# Designing a minibinder against ribosomal protein uL30

The target is large ribosomal subunit protein uL30 from Chloroflexota.

Target sequence: MKLLQRLKKTRRLRMMMMARLKIRWDRSQIGYPEDQRRTIRALGLRRLHQTIERDDSPTIRGMLHKVRHLISVEILEGGTK

Starting binder: PLSREEIEERLEEIVEIAEEMPDSSEAMSILTYFVNIVLGGSANVAAELRRFLRWYADYFDNHPELREAVEELAEEVIREAEAQ

In silico complex, binder last:
Amino acid sequence: MKLLQRLKKTRRLRMMMMARLKIRWDRSQIGYPEDQRRTIRALGLRRLHQTIERDDSPTIRGMLHKVRHLISVEILEGGTK
Amino acid sequence: PLSREEIEERLEEIVEIAEEMPDSSEAMSILTYFVNIVLGGSANVAAELRRFLRWYADYFDNHPELREAVEELAEEVIREAEAQ
């Protein structure tokens, strides 16, 4: 295995472990169970089409899974502070 | 037992598959979580992987190109964690 390829692969996985989540609220919660509405509020989404950033964690992933049909998630590379 | 390097090689192969997919953004989001579970060093990795596979079962049923590689690695990691 070439050293350069190995360094690129290792760096990529480390970038993924450092990534933050960019979450966008795409669809209204109207007509869905109340626990999904509470989950949207708990994520910090207050307006339809709002985008927020959250750390990747098991708790956040559970919330995202529960409302996965209402939101979009993108991986946000680190770097801008 | 799988070494860290072997696990990382398997993860990189899975990530390459996801990057070639038409809707790679969703695949990469899901795989980022998978990578964090596998490489995160949690004492509960087997439970977390079982939950991950359950949460995304429908996704993987619709994406067989990822499913095989992800499930195979996940099952090997679970097996090794539970053998200790």

Every structure and binding outcome here is a computer prediction rather than a measurement.

## 1. Ser29Asp

Ser29, in the binder's second helix, hydrogen-bonds to target Arg61 and rests against Ile75. What happens with a negative charge here?

The calculation strongly disfavors it and finds no reliable binding arrangement. Despite the nearby arginine, a carboxylate may be costly to bury beside the target's nonpolar Ile75. The starting design remains the running best.

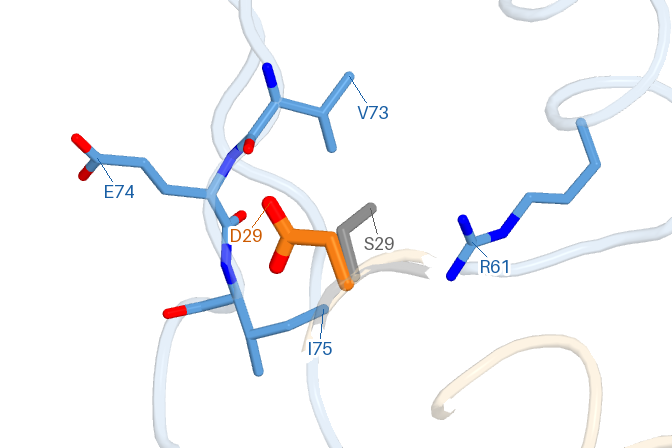
Ser29Asp overlaid on the earlier pose near Arg61, Val73, Glu74 and Ile75, with the old side chain gray, the new one orange and target residues blue. In every panel, a dashed line is a polar contact in that particular model; the discussion ignores those that don't recur across predictions.

## 2. Glu9Asp

Glu9, in the binder's first helix, has no consistent contact with the target. Does shortening it matter?

Predicted affinity increases, and this mutant becomes the running best. Asp9 forms salt bridges with target Arg6 and Lys9, while binder Glu12 gains one with target Arg12. The shorter side chain probably positions its charge better for this basic patch.

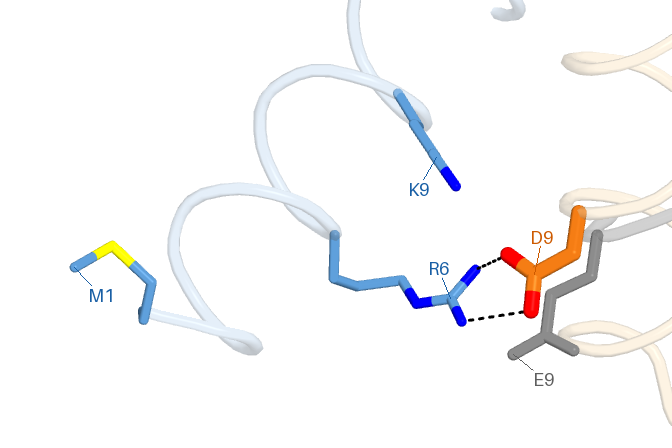
Glu9Asp with target Met1, Arg6 and Lys9.

## 3. Tyr56Met

Tyr56, in the binder's third helix, only grazes target Arg61. Can a flexible methionine replace it?

The mutant ranks far lower, with no dependable placement on the target. So slight a contact does not explain the loss, though the tyrosine may support the binder's own structure.

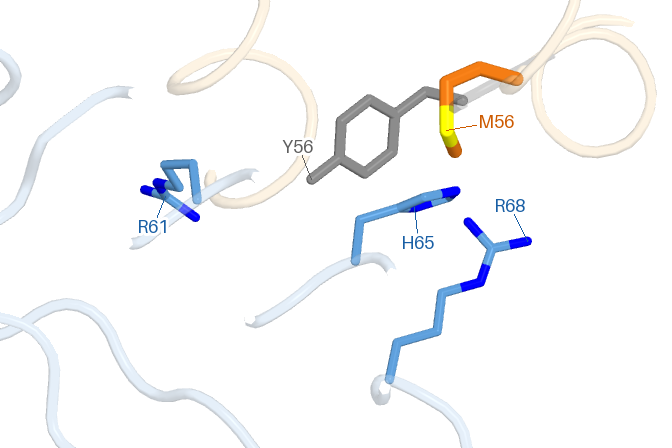
Tyr56Met with target Arg61, His65 and Arg68.

## 4. Glu16Gln

Glu16, in the binder's first helix, brushes target Arg12. What does neutralizing it do?

The mutation is predicted to be harmless but no help, so it is not kept. Gln16 brushes the same arginine, suggesting that this peripheral charge contributes little.

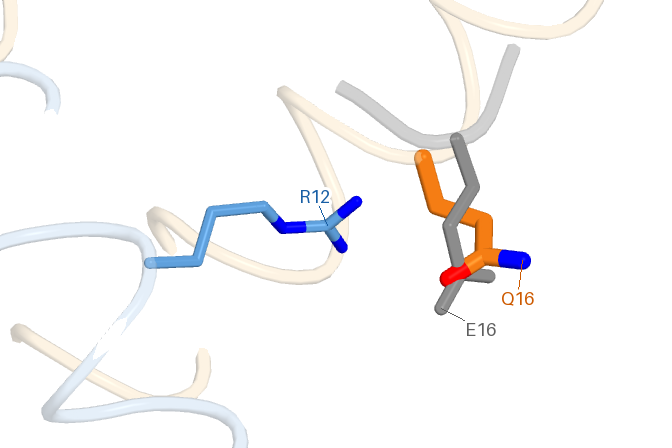
Glu16Gln with target Arg12.

## 5. Glu12Leu

In the first helix, binder Glu12 lies against target Lys9 and Leu13 and forms a salt bridge with Arg12. How does a hydrocarbon side chain compare?

It is predicted to boost binding and joins Asp9 in the running best. Leu12 nestles against target Lys9, Arg12 and Leu13. Binder Glu8 gains a hydrogen bond to target Thr10, although binder Leu11, Val15 and Met28 lose some contact. Lysine and arginine have long nonpolar stems, and covering these along with Leu13 probably outweighs the salt bridge.

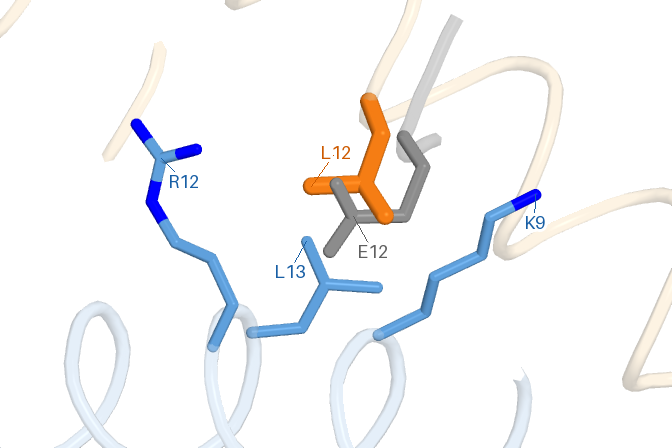
Glu12Leu with target Lys9, Arg12 and Leu13.

## 6. Leu39Arg

Binder Leu39, in the second helix, sits against target Leu13 and Met17. How does arginine fare here?

It is predicted to be very harmful, and no convincing complex emerges. A positive charge is likely a poor match for a greasy patch on an already basic helix.

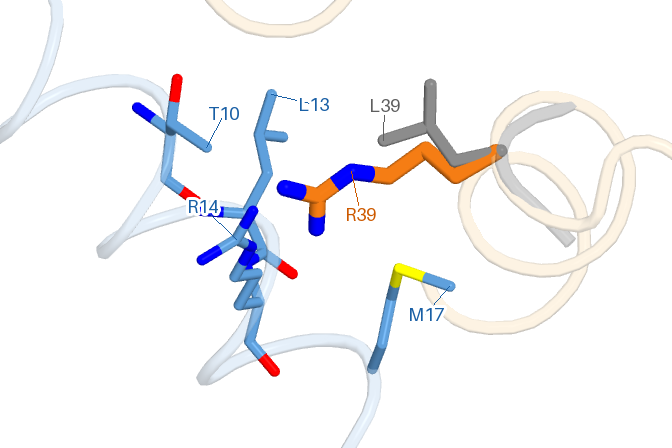
Leu39Arg overlaid on the earlier pose, with target Thr10, Leu13, Arg14 and Met17.

## 7. Tyr33Phe

Tyr33, in the binder's second helix, leans on target Arg61. What follows from removing its hydroxyl?

Predicted affinity decreases sharply. Phe33 still meets Arg61 and adds target Pro58. Elsewhere, binder Val35 shifts from target Met17 to Met16, and binder Glu8 loses packing with target Thr10. The hydroxyl appears to matter, but these modest changes do not reveal why.

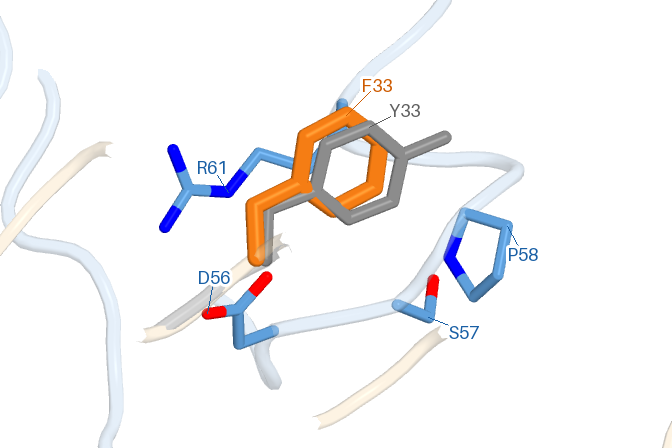
Tyr33Phe with target Asp56, Ser57, Pro58 and Arg61.

## 8. Leu12Trp

Binder Leu12 touches target Lys9, Arg12 and Leu13. What does a much larger side chain do here?

The mutant is heavily disfavored by the calculation. Trp12 keeps only Lys9, and despite some new packing elsewhere, salt bridges vanish between binder Glu8 and target Arg6 and between binder Asp9 and target Lys9. The ring is probably too bulky to settle where leucine does.

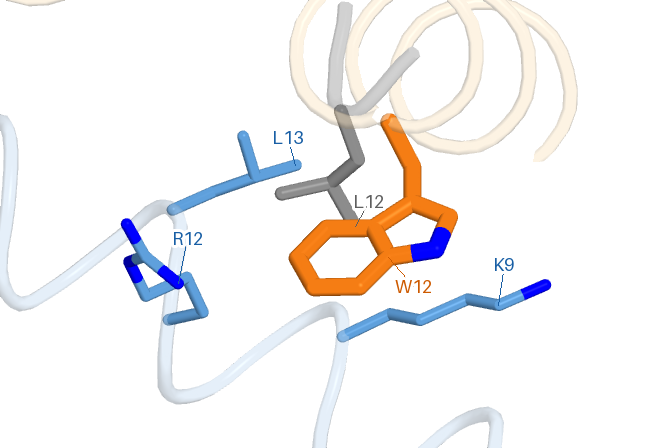
Leu12Trp with target Lys9, Arg12 and Leu13.

## 9. Tyr56Phe

Binder Tyr56 has just a glancing contact with target Arg61. Is its ring alone enough?

This mutation is predicted to diminish binding greatly, leaving the binder's position uncertain. Methionine and phenylalanine both lack the hydroxyl, which hints at a role for it that the target contacts do not show.

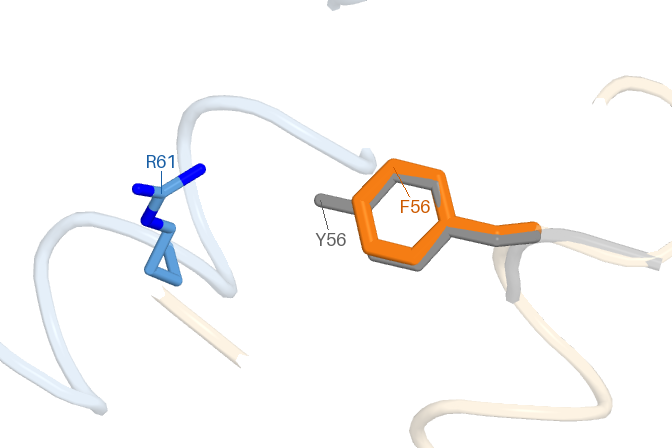
Tyr56Phe overlaid on the earlier pose, with target Arg61.

## 10. Glu8Asp

Binder Glu8, in the first helix, forms a salt bridge with target Arg6, hydrogen-bonds to Thr10, and lies against Thr10 and Leu13. What does shortening this acid do?

The mutant ranks lower. Asp8 retains only the Leu13 contact, presumably because it cannot reach the polar partners. The same swap is favored at neighboring position 9, so the preferred length depends on the site.

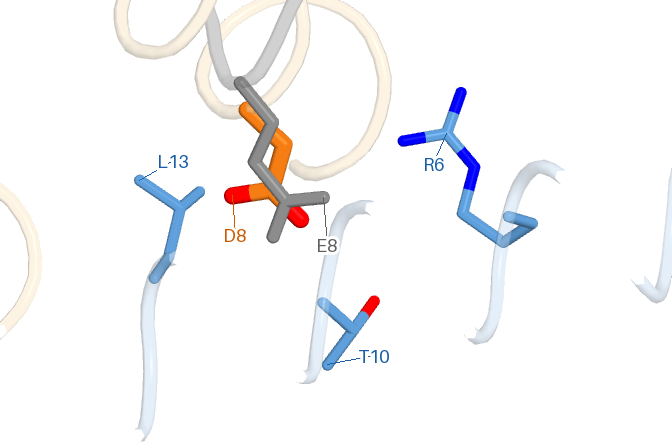
Glu8Asp with target Arg6, Thr10 and Leu13.

## 11. Leu12Asn

Binder Leu12 offers a nonpolar surface to target Lys9, Arg12 and Leu13. How does a polar side chain of similar shape perform?

Predicted affinity decreases. Asn12 touches Lys9 and Leu13 and hydrogen-bonds to Arg12. Salt bridges to target Arg6 and Lys9 appear from binder Glu5 and Glu16, while Glu8 loses its bridge to Arg6 and Asp9 its bridge to Lys9. The new polar contacts apparently cannot make up for leucine's packing.

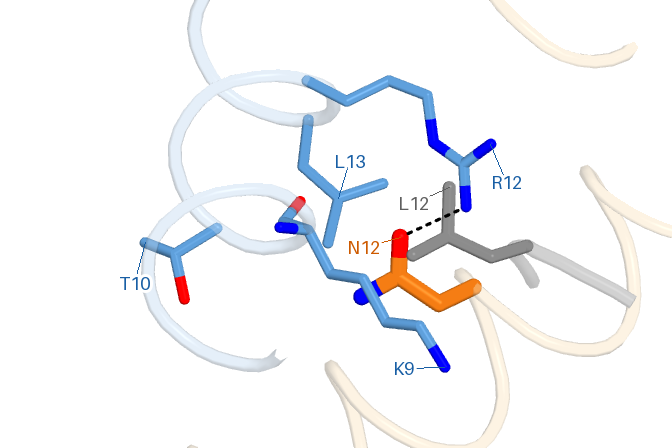
Leu12Asn with target Lys9, Thr10, Arg12 and Leu13.

## 12. Asn36Val

Asn36, in the binder's second helix, rests on target Met17. What if it becomes nonpolar, like its partner?

The calculation strongly disfavors the mutant and cannot place it with confidence. The original contact does not explain this. Valine branches close to the backbone and may fit the helix poorly, or asparagine's polar group may be needed.

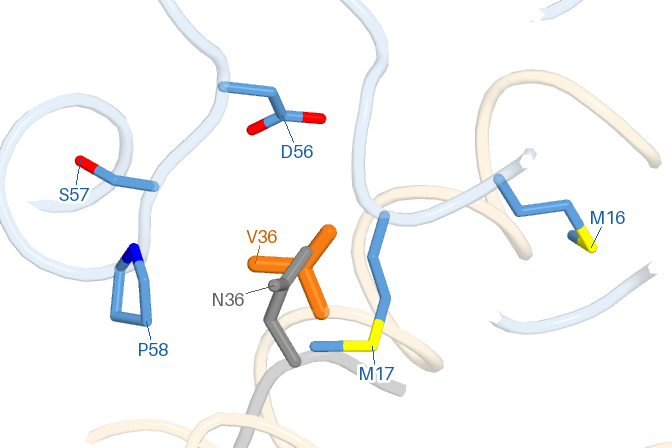
Asn36Val with target Met16, Met17, Asp56, Ser57 and Pro58.

## 13. Leu39Met

Binder Leu39 covers target Leu13 and Met17. What changes with an unbranched nonpolar side chain?

Very little: the mutant ranks about level, and leucine stays. Met39 keeps both contacts. Together with the arginine result, this suggests that nonpolar character matters more here than exact shape.

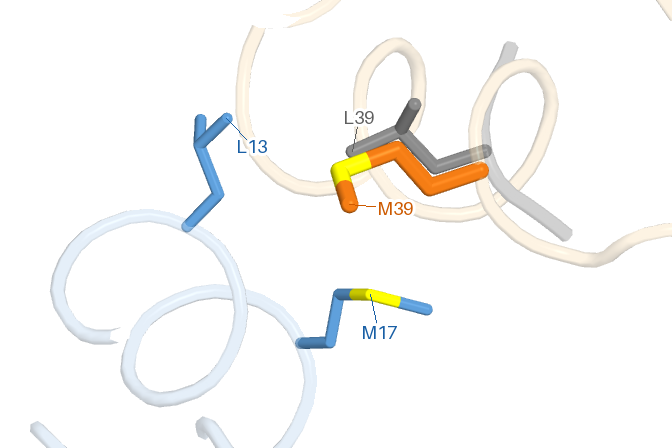
Leu39Met with target Leu13 and Met17.

## 14. Leu12Ile

Binder Leu12 spans target Lys9, Arg12 and Leu13. Does the target distinguish it from its isomer?

It does, as isoleucine is predicted to diminish binding. Ile12 keeps Lys9 and Leu13 but misses Arg12. Binder Leu11 and Met28 gain contacts, but Glu8 loses its hydrogen bond to target Thr10 and Asp9 its salt bridge to target Lys9. With size and polarity matched, the position of the branch likely makes the difference.

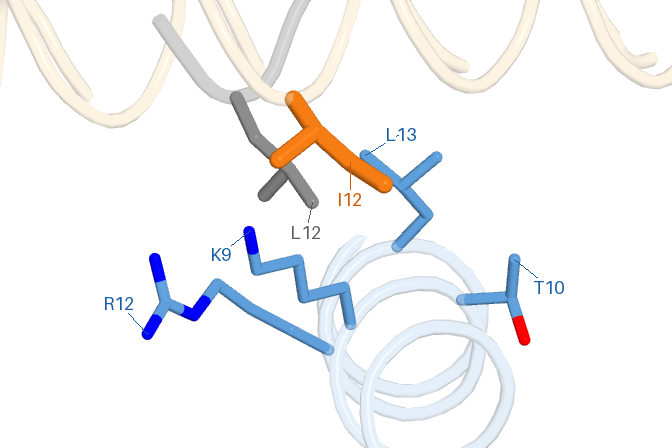
Leu12Ile with target Lys9, Thr10, Arg12 and Leu13.

## 15. Leu11Tyr

Leu11, in the binder's first helix, only skims target Leu13. What does an aromatic ring bring?

The mutation is predicted to be very harmful. Tyr11 does reach target Leu13 and Met16, and binder Tyr33 and Trp55 gain contacts. However, binder Glu8 lets go of target Thr10, and binder Leu12 of target Arg12. The ring may nudge the first helix out of position.

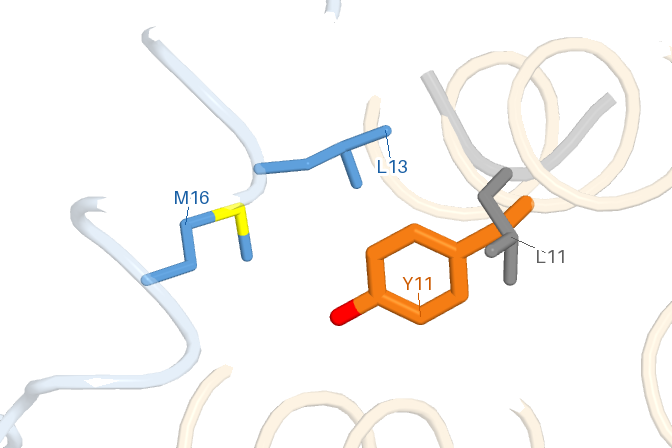
Leu11Tyr with target Leu13 and Met16.

## 16. Ser29Tyr

Binder Ser29 hydrogen-bonds to target Arg61 and touches Ile75. How does a large, uncharged side chain fare in its place?

Predicted affinity increases, making this mutant the running best. Tyr29 keeps a backbone hydrogen bond with Arg61 and lies against target Leu21, Arg61, Leu64, Val73 and Ile75. Binder Glu8 loses target Thr10 and Asp9 loses its bridge to target Lys9, while binder Glu5, Leu11 and Met28 gain contacts. The ring probably fills a largely nonpolar hollow that serine leaves open and aspartate suits poorly.

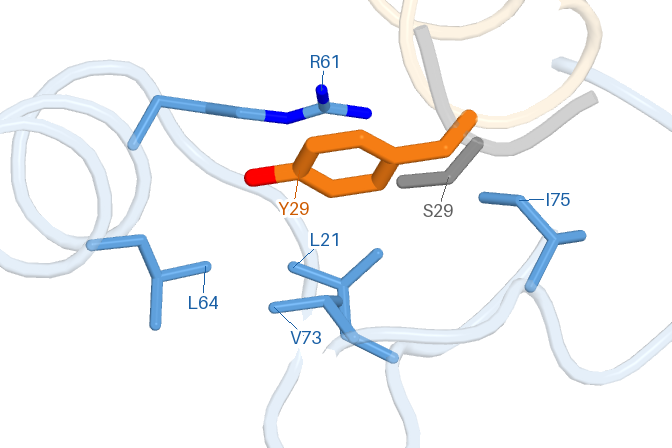
Ser29Tyr with target Leu21, Arg61, Leu64, Val73 and Ile75.

## What this target wants from a binder

The best design overall carries Glu9Asp, Glu12Leu and Ser29Tyr. It ranks far higher than the start, with a confidently predicted interface.

Final binder: PLSREEIEDRLLEIVEIAEEMPDSSEAMYILTYFVNIVLGGSANVAAELRRFLRWYADYFDNHPELREAVEELAEEVIREAEAQ

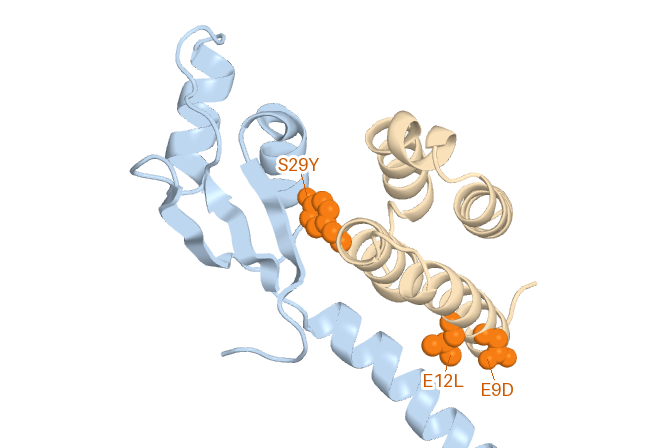
The final complex, with the target pale blue, the binder pale orange and side chains that differ from the start as orange spheres.

Along the target helix running from Arg6 to Met17, the predictions favor acids at the basic end and nonpolar packing beyond it. Binder position 8 prefers glutamate and position 9 aspartate, both pairing with target Arg6. Position 12 prefers leucine against target Lys9, Arg12 and Leu13, while position 39 accepts leucine or methionine over target Leu13 and Met17.

Around target Arg61, the predictions favor tyrosine at binder position 29, reaching into the neighboring nonpolar hollow, and tyrosines with their hydroxyls at 33 and 56. Binder Val15, Thr32, Val35 and Trp55 also line the modelled interface, though they are untested.

The calculations argue against aspartate at binder position 29, arginine at 39, large rings at 11 and 12, and valine in place of Asn36. What they favor is a side chain whose polarity, length and shape all match its own patch of the target.